The target is a 3'-5' exoribonuclease Rv2179c-like domain-containing protein from Escherichia coli.

Target sequence: MTAHVMVDMETAGTGPDAAILSVGLVQFNPATGEQLSSCSVKIDLRSAVEHGGVIEPGTMQWWAEQSDAAREVFNSTDAVPFPLAMYSIQEWLDATGPAYVWSNGAGFDCVVLRRALERAGHKAWPFWMDCDVRTMVMLGRQLGFDPKTDMPFEGTVHNALDDAVHQVKYVSAIWQRLFSKESEG

Starting minibinder sequence: LRYIRANLPKTAAAARNVLAGWRILLSDRVAQAGDSVVLQHTIEVLRDYIAYTKEDIERNERAEAAQ

Folding the sequences together gives this model.
Amino acid sequence: MTAHVMVDMETAGTGPDAAILSVGLVQFNPATGEQLSSCSVKIDLRSAVEHGGVIEPGTMQWWAEQSDAAREVFNSTDAVPFPLAMYSIQEWLDATGPAYVWSNGAGFDCVVLRRALERAGHKAWPFWMDCDVRTMVMLGRQLGFDPKTDMPFEGTVHNALDDAVHQVKYVSAIWQRLFSKESEG
Amino acid sequence: LRYIRANLPKTAAAARNVLAGWRILLSDRVAQAGDSVVLQHTIEVLRDYIAYTKEDIERNERAEAAQ
């Protein structure tokens, strides 16, 4: 059975080679909402930029406007070198087997992570397995379900793993509404 | 530094506000960093970013004054 993985990241840029500060990955079953496995990695910023990551002034301005709590991602003393981070992520992805990889949106997190894995010499995952949280949200809204109003995030955002978990919850809720309503009808 | 994009905040005032914010945060982090190698690595990159941004503002201001 094909797995599902949710990805969320914190970055120092918005382009395809943005320097990655942290990655949260969650393997989940969208039919039940069950979370099966997770991976959380924080990346040494110097190591990220040494291995091709890009810092963008516009993104740094955005970070400067955020709370001190949000900017704690820059103070992660348990961050690891970029090569070790990519190795750990690829090992975790390999252990899930073939998977659909979701992000919000796929044109950002999926692209940035795949390019980072490839820069580190890893295969990543097939691009045709990319799934976009935003498309699922649009479908949910057609059913009268809006994740932002109907499943508000609790607590302070800007933790990649916690944000990925929240996205798993509302993507799974929309998935279940799409199929449960149809099976009842 | 090749890892920093050349495009800075649109105005000198906006760029200076960003620098001021990062300078304060960096100063507090230096005081609290202790022996953490990872935090020192982050401080180094932020210092490079601040220096690059400051030099770029000054360069652009000199070029505007010359015209």

Every structure and binding effect described here is computed rather than measured.

## Candidate 1: Y49E

Binder Y49 sits in helix 2, and its contacts are unknown because the starting design cannot be placed reliably on the target. With Y49E, the modelled interface improves greatly, and this candidate becomes the running best. E49 only grazes target I55, too little to explain the gain, though removing a bulky ring may let the binder settle.

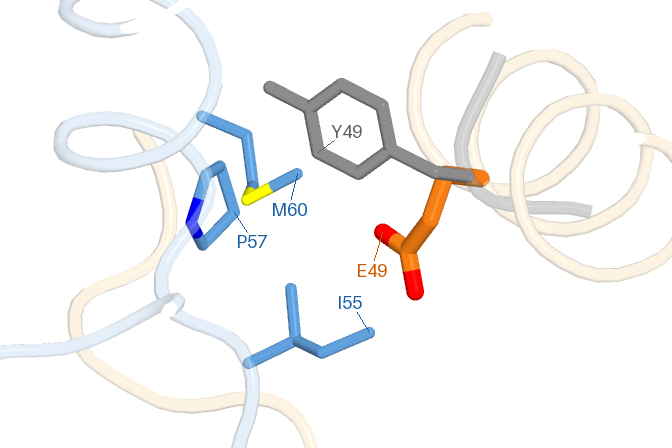
Y49E with target I55, P57 and M60, showing the old side chain in gray, the new one in orange and target residues in blue. The close-ups each come from a single predicted structure, whose polar contacts are dashed; a bond that most other predictions lack is treated as absent in the text.

## Candidate 2: N17K

Binder N17, in helix 1, makes only glancing contact with target Q61. N17K is predicted to be neutral and is not kept. Lysine brushes Q61 just as lightly, suggesting a peripheral position.

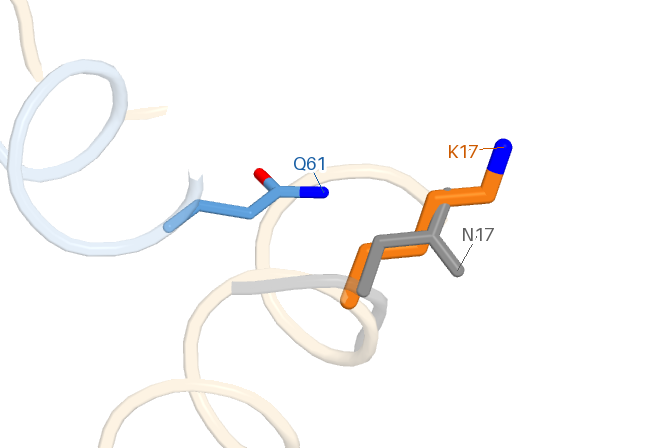
N17K beside target Q61.

## Candidate 3: H41D

H41D replaces a helix 2 histidine that lies against target D44 and R46 and hydrogen-bonds to both. The candidate underperforms in silico and is set aside. Aspartate forms a salt bridge with R46 but brings its negative charge close to D44, a repulsion that probably outweighs the gain. Binder N7 and L25 also lose their packing against target E56 and R71, respectively.

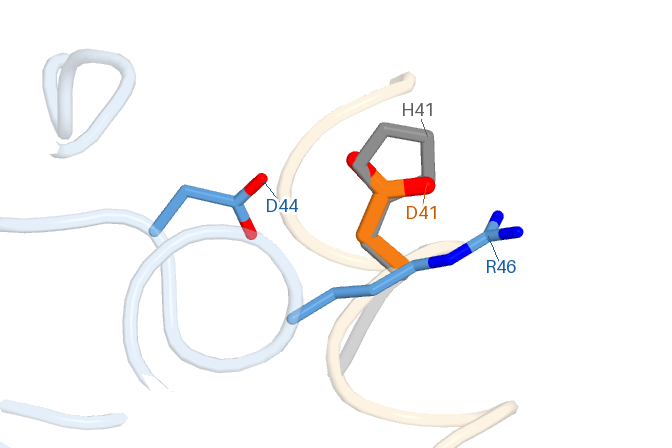
H41D with target D44 and R46.

## Candidate 4: I4R+N17K

Binder I4, in the N-terminal loop, rests on target V54 and shares a backbone hydrogen bond with target I55, while binder N17 skims target Q61. I4R+N17K is computed to be favorable and becomes the running best.

R4 keeps the isoleucine's contacts, adds a salt bridge to target D17, and lies against target G52, hydrogen-bonding to its backbone. Binder K17 only brushes target Q61 and E65. Elsewhere, binder E49 settles against I55, and binder L25 loses target W63. Since N17K alone is neutral, arginine is the likelier source of the gain, its long stem covering V54 while its charged tip reaches polar partners.

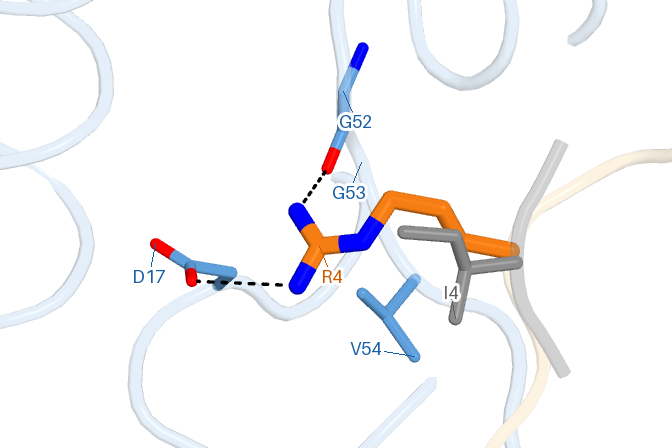
I4R with target D17, G52, G53 and V54.

## Candidate 5: D28L

In helix 1, binder D28 forms a salt bridge with target R71 while sitting near the like-charged target D68. D28L is predicted to be deleterious, so aspartate stays. Leucine leans on R71, and binder R29 gains a hydrogen bond to that residue's backbone. The lost salt bridge appears to be worth more than these contacts and any relief from repulsion.

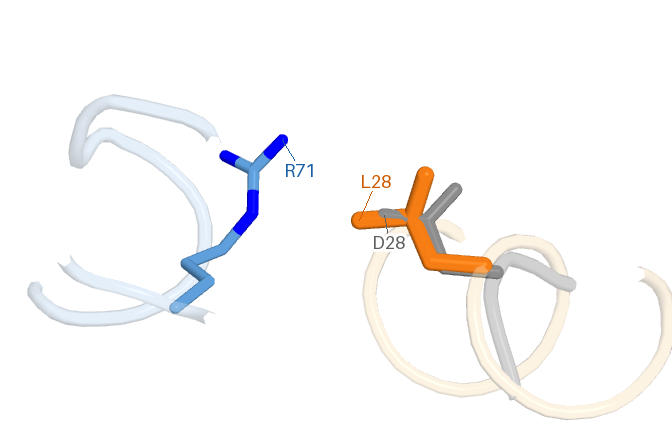
D28L beside target R71.

## Candidate 6: R29V

R29V shortens a helix 1 side chain that contacts target F74 and N75 and hydrogen-bonds to the latter. This candidate outperforms the running best in silico and replaces it.

Valine keeps the F74 contact, and binder L25 now reaches target W63 and F74. Binder Q32 trades its hydrogen bond to N75 for packing, while binder V38 loses target T77. A compact hydrophobic residue probably lets helix 1 fit more closely against the target's aromatic patch.

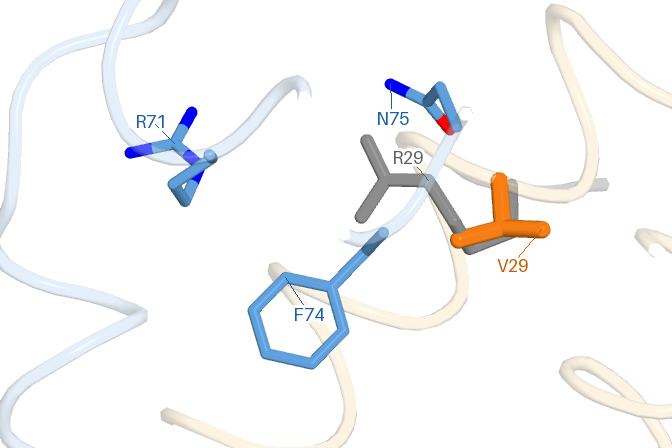
R29V with target R71, F74 and N75.

## Candidate 7: D28H+E44P

Binder D28 and E44, in helices 1 and 2, form salt bridges with target R71 and R46, respectively. With D28H+E44P, the modelled interface deteriorates sharply, and neither substitution is kept. H28 lies against R71 and hydrogen-bonds to target E72 and N75, whereas P44 makes no lasting contact. Both salt bridges are gone and proline may distort helix 2, but these costs cannot be separated.

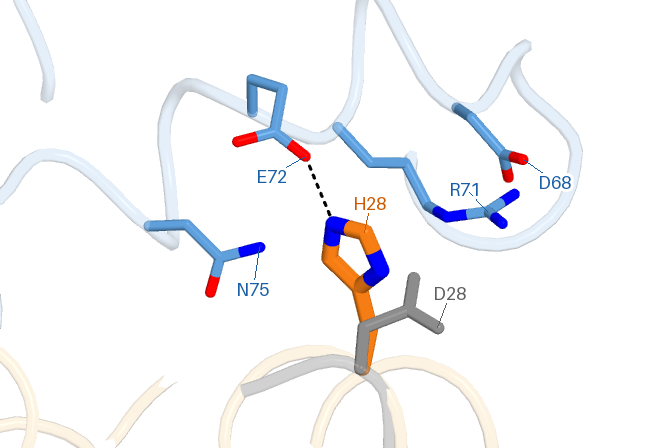
D28H with target D68, R71, E72 and N75.

## Candidate 8: R5Y

Binder R5, in the N-terminal loop, only skims target V54, I55 and P57. R5Y is computed to be unfavorable and is dropped. Tyrosine finds no stable partner, binder Y3 loses target V49, and binder R4 and A6 lose their backbone hydrogen bonds to I55. Position 5 may therefore help shape the loop despite making little contact itself.

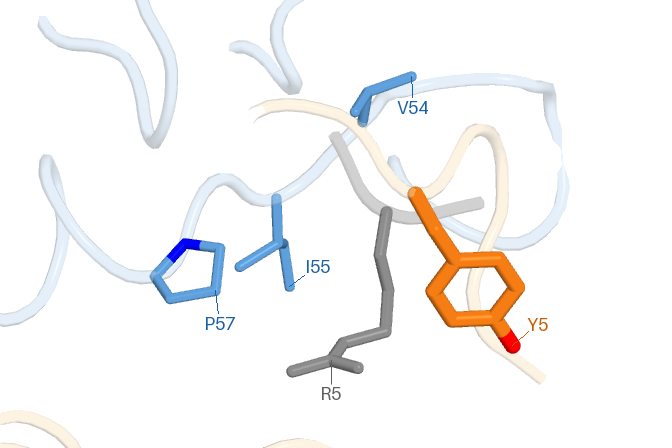
R5Y with target V54, I55 and P57.

## Candidate 9: R4K+A6G

In the same loop, binder R4 engages target D17, G52 and V54, and both R4 and A6 pair with the backbone of target I55. R4K+A6G is predicted to be neutral, leaving the running best unchanged. G6 preserves its backbone bond, which needs no side chain, while K4 retains only the V54 contact. Arginine's salt bridge thus seems dispensable, at least in this combination.

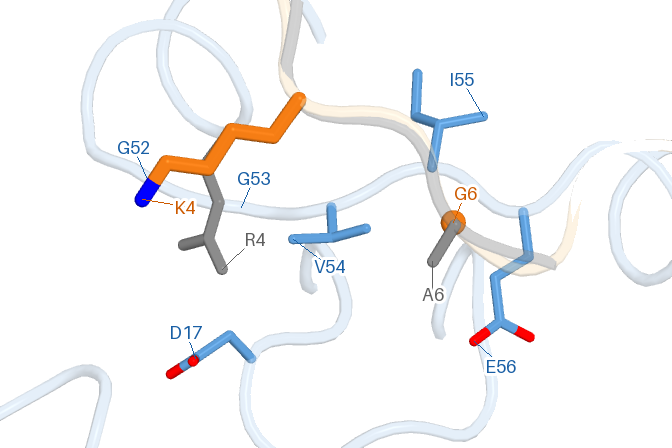
R4K+A6G with target D17, G52, G53, V54, I55 and E56.

## Candidate 10: L1M+V38T

Binder L1, at the N-terminus, touches target E50, and binder V38, in helix 2, touches target A79. L1M+V38T performs about the same in silico and is not carried forward. Methionine has no persistent contact, while threonine, similar in shape to valine, keeps A79 and adds target T77. Both positions may be tolerant, or small effects may cancel.

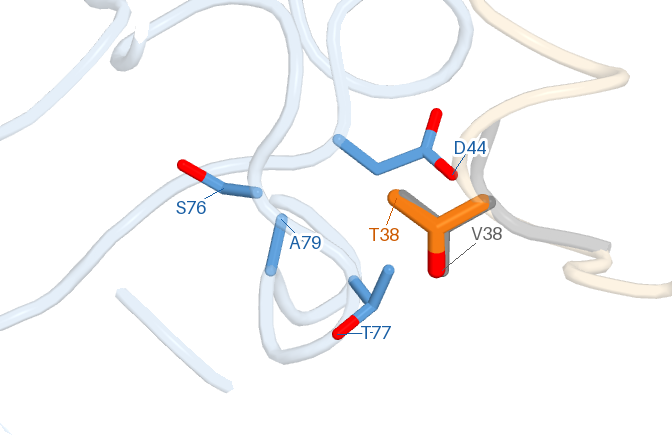
V38T with target D44, S76, T77 and A79.

## Candidate 11: R4Q+T42V

Binder R4 ties the loop to target D17, G52, V54 and I55, while T42, in binder helix 2, grazes target L45 and F74. R4Q+T42V is computed to be strongly unfavorable and is rejected. The binder can no longer be placed reliably, so its new contacts are unknown. Losing either the charge at position 4 or the hydroxyl at position 42 could be responsible.

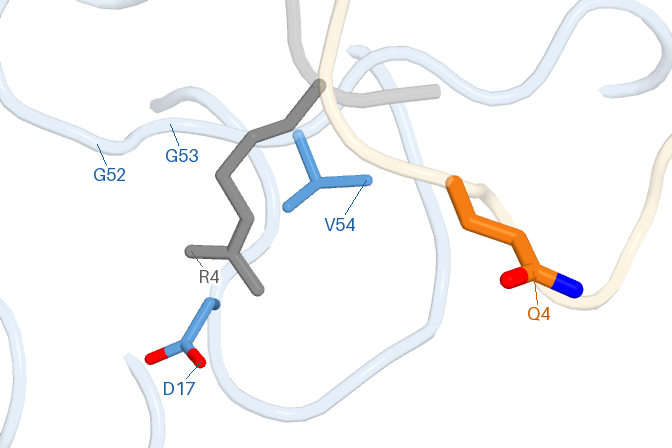
R4Q with target D17, G52, G53 and V54, the candidate overlaid on the earlier design's pose.

## Candidate 12: V45I

V45I enlarges a helix 2 side chain that nestles against target L45 and R46. The modelled interface fares about the same, and valine stays. Isoleucine keeps both partners, while binder L1 gains contact with R46 and binder Y3 with target I55. The site apparently accommodates an extra carbon without rewarding it.

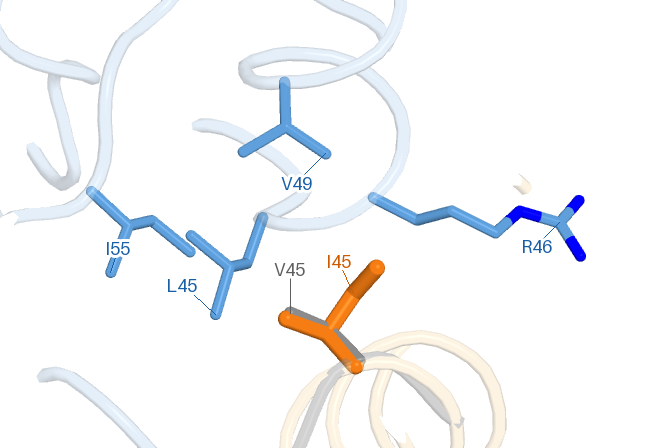
V45I with target L45, R46, V49 and I55.

## Candidate 13: R4F+K17H

R4F+K17H replaces the loop arginine that pairs with target D17 and the helix 1 lysine that brushes target Q61. The candidate underperforms by a wide margin in silico and is discarded. The binder shifts on the target: F4 holds no steady contact, H17 grazes target E65, and binder E49 loses its packing against target I55. Given the earlier tolerance at binder position 17, phenylalanine is the likelier cause, although it is not tested alone.

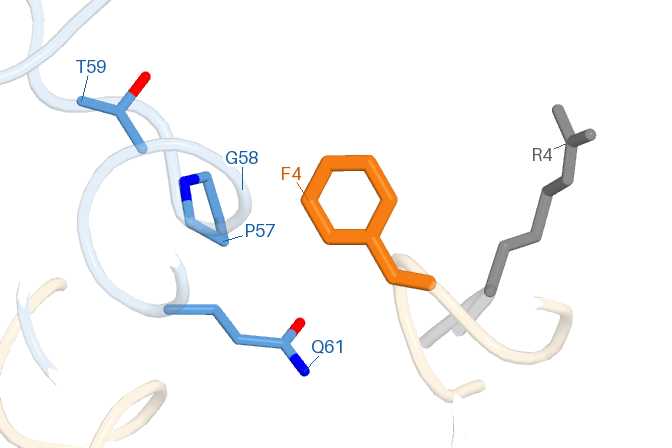
R4F with target P57, G58, T59 and Q61, the earlier binder overlaid on the candidate's pose.

## Candidate 14: V18I

Binder V18, in helix 1, rests against target P57. V18I is predicted to be neutral, so the running best stands. Isoleucine keeps P57 and also reaches target Q61, a polar residue that probably offers little to a larger hydrophobic group.

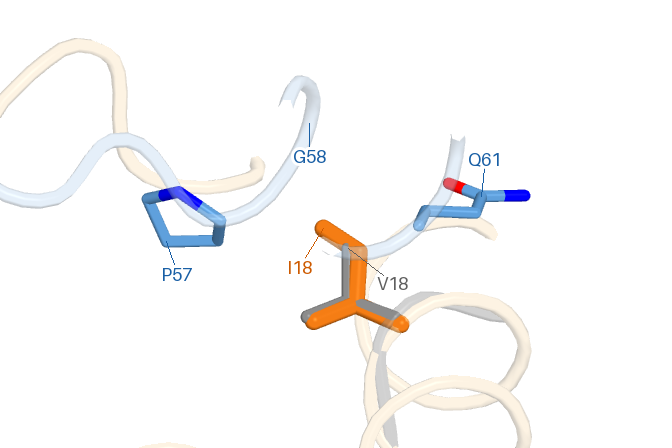
V18I with target P57, G58 and Q61.

## Candidate 15: R4K+W22L

Binder R4 contacts target D17, G52, V54 and I55 from the loop, and binder W22 covers target I55 and M60 from helix 1. R4K+W22L is predicted to be beneficial and becomes the running best.

K4 keeps V54 and the backbone bond to I55, while L22 touches only M60. Binder Y3 gains I55 and binder L1 gains target R46, though binder I24 loses target A64. The smaller leucine may leave room for the loop to close over I55. R4K is neutral alongside A6G, which points toward W22L, but no candidate isolates it.

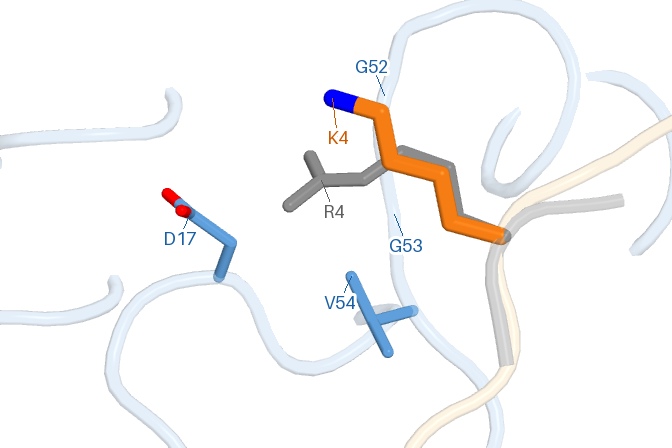
R4K with target D17, G52, G53 and V54.

## Candidate 16: Q32R+H41N

Binder Q32, in helix 1, hydrogen-bonds to target E72 and lies against target N75, while binder H41, in helix 2, bonds to target D44 and R46. Q32R+H41N roughly matches the running best in silico and is not adopted. R32 forms a salt bridge with E72 and keeps N75. N41 still touches D44 and R46 but hydrogen-bonds only to D44. Unlike aspartate, it adds no negative charge there, which may explain why it is tolerated in this pair.

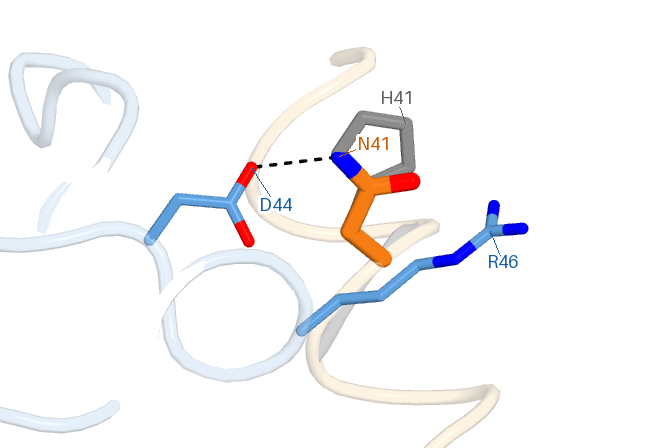
H41N with target D44 and R46.

## The resulting design

Candidate 15 is the best overall and far outperforms the start in silico, with a confidently modelled interface. Relative to the start, it carries I4K+N17K+W22L+R29V+Y49E.

Final sequence: LRYKRANLPKTAAAARKVLAGLRILLSDVVAQAGDSVVLQHTIEVLRDEIAYTKEDIERNERAEAAQ

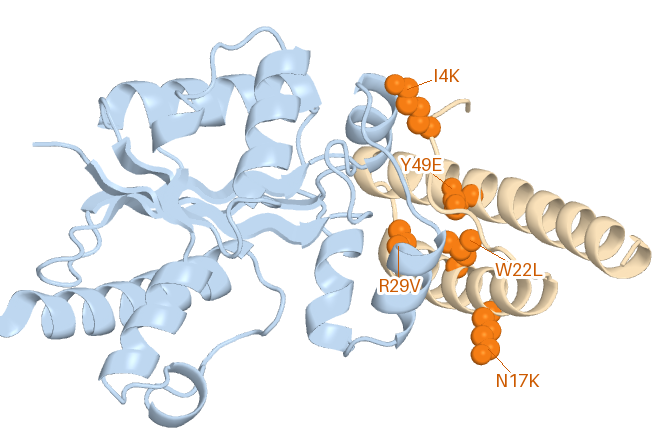
The final complex, with the target in pale blue, the binder in pale orange and side chains that differ from the start as orange spheres.

## What this target wants from a binder

The predictions favor an N-terminal loop whose backbone pairs with target I55 at binder positions 4 and 6. A long, positively charged side chain appears to suit position 4, with or without a salt bridge. Tyrosine at position 5 is disfavored, as are the combinations containing glutamine or phenylalanine at position 4.

Along helix 1, the favored design places aliphatic residues at positions 18, 22, 25 and 29 against target P57, M60, W63 and F74, with binder L25 reaching most widely. Beside this patch, the predictions prefer aspartate to leucine at position 28, opposite target R71.

On helix 2, they favor an uncharged hydrogen-bonding residue at position 41, facing target D44 and R46, and valine or isoleucine at position 45. Glutamate is strongly preferred to tyrosine at position 49. They argue against aspartate at position 41 and, less directly, against trading binder E44 and its salt bridge to target R46 for proline.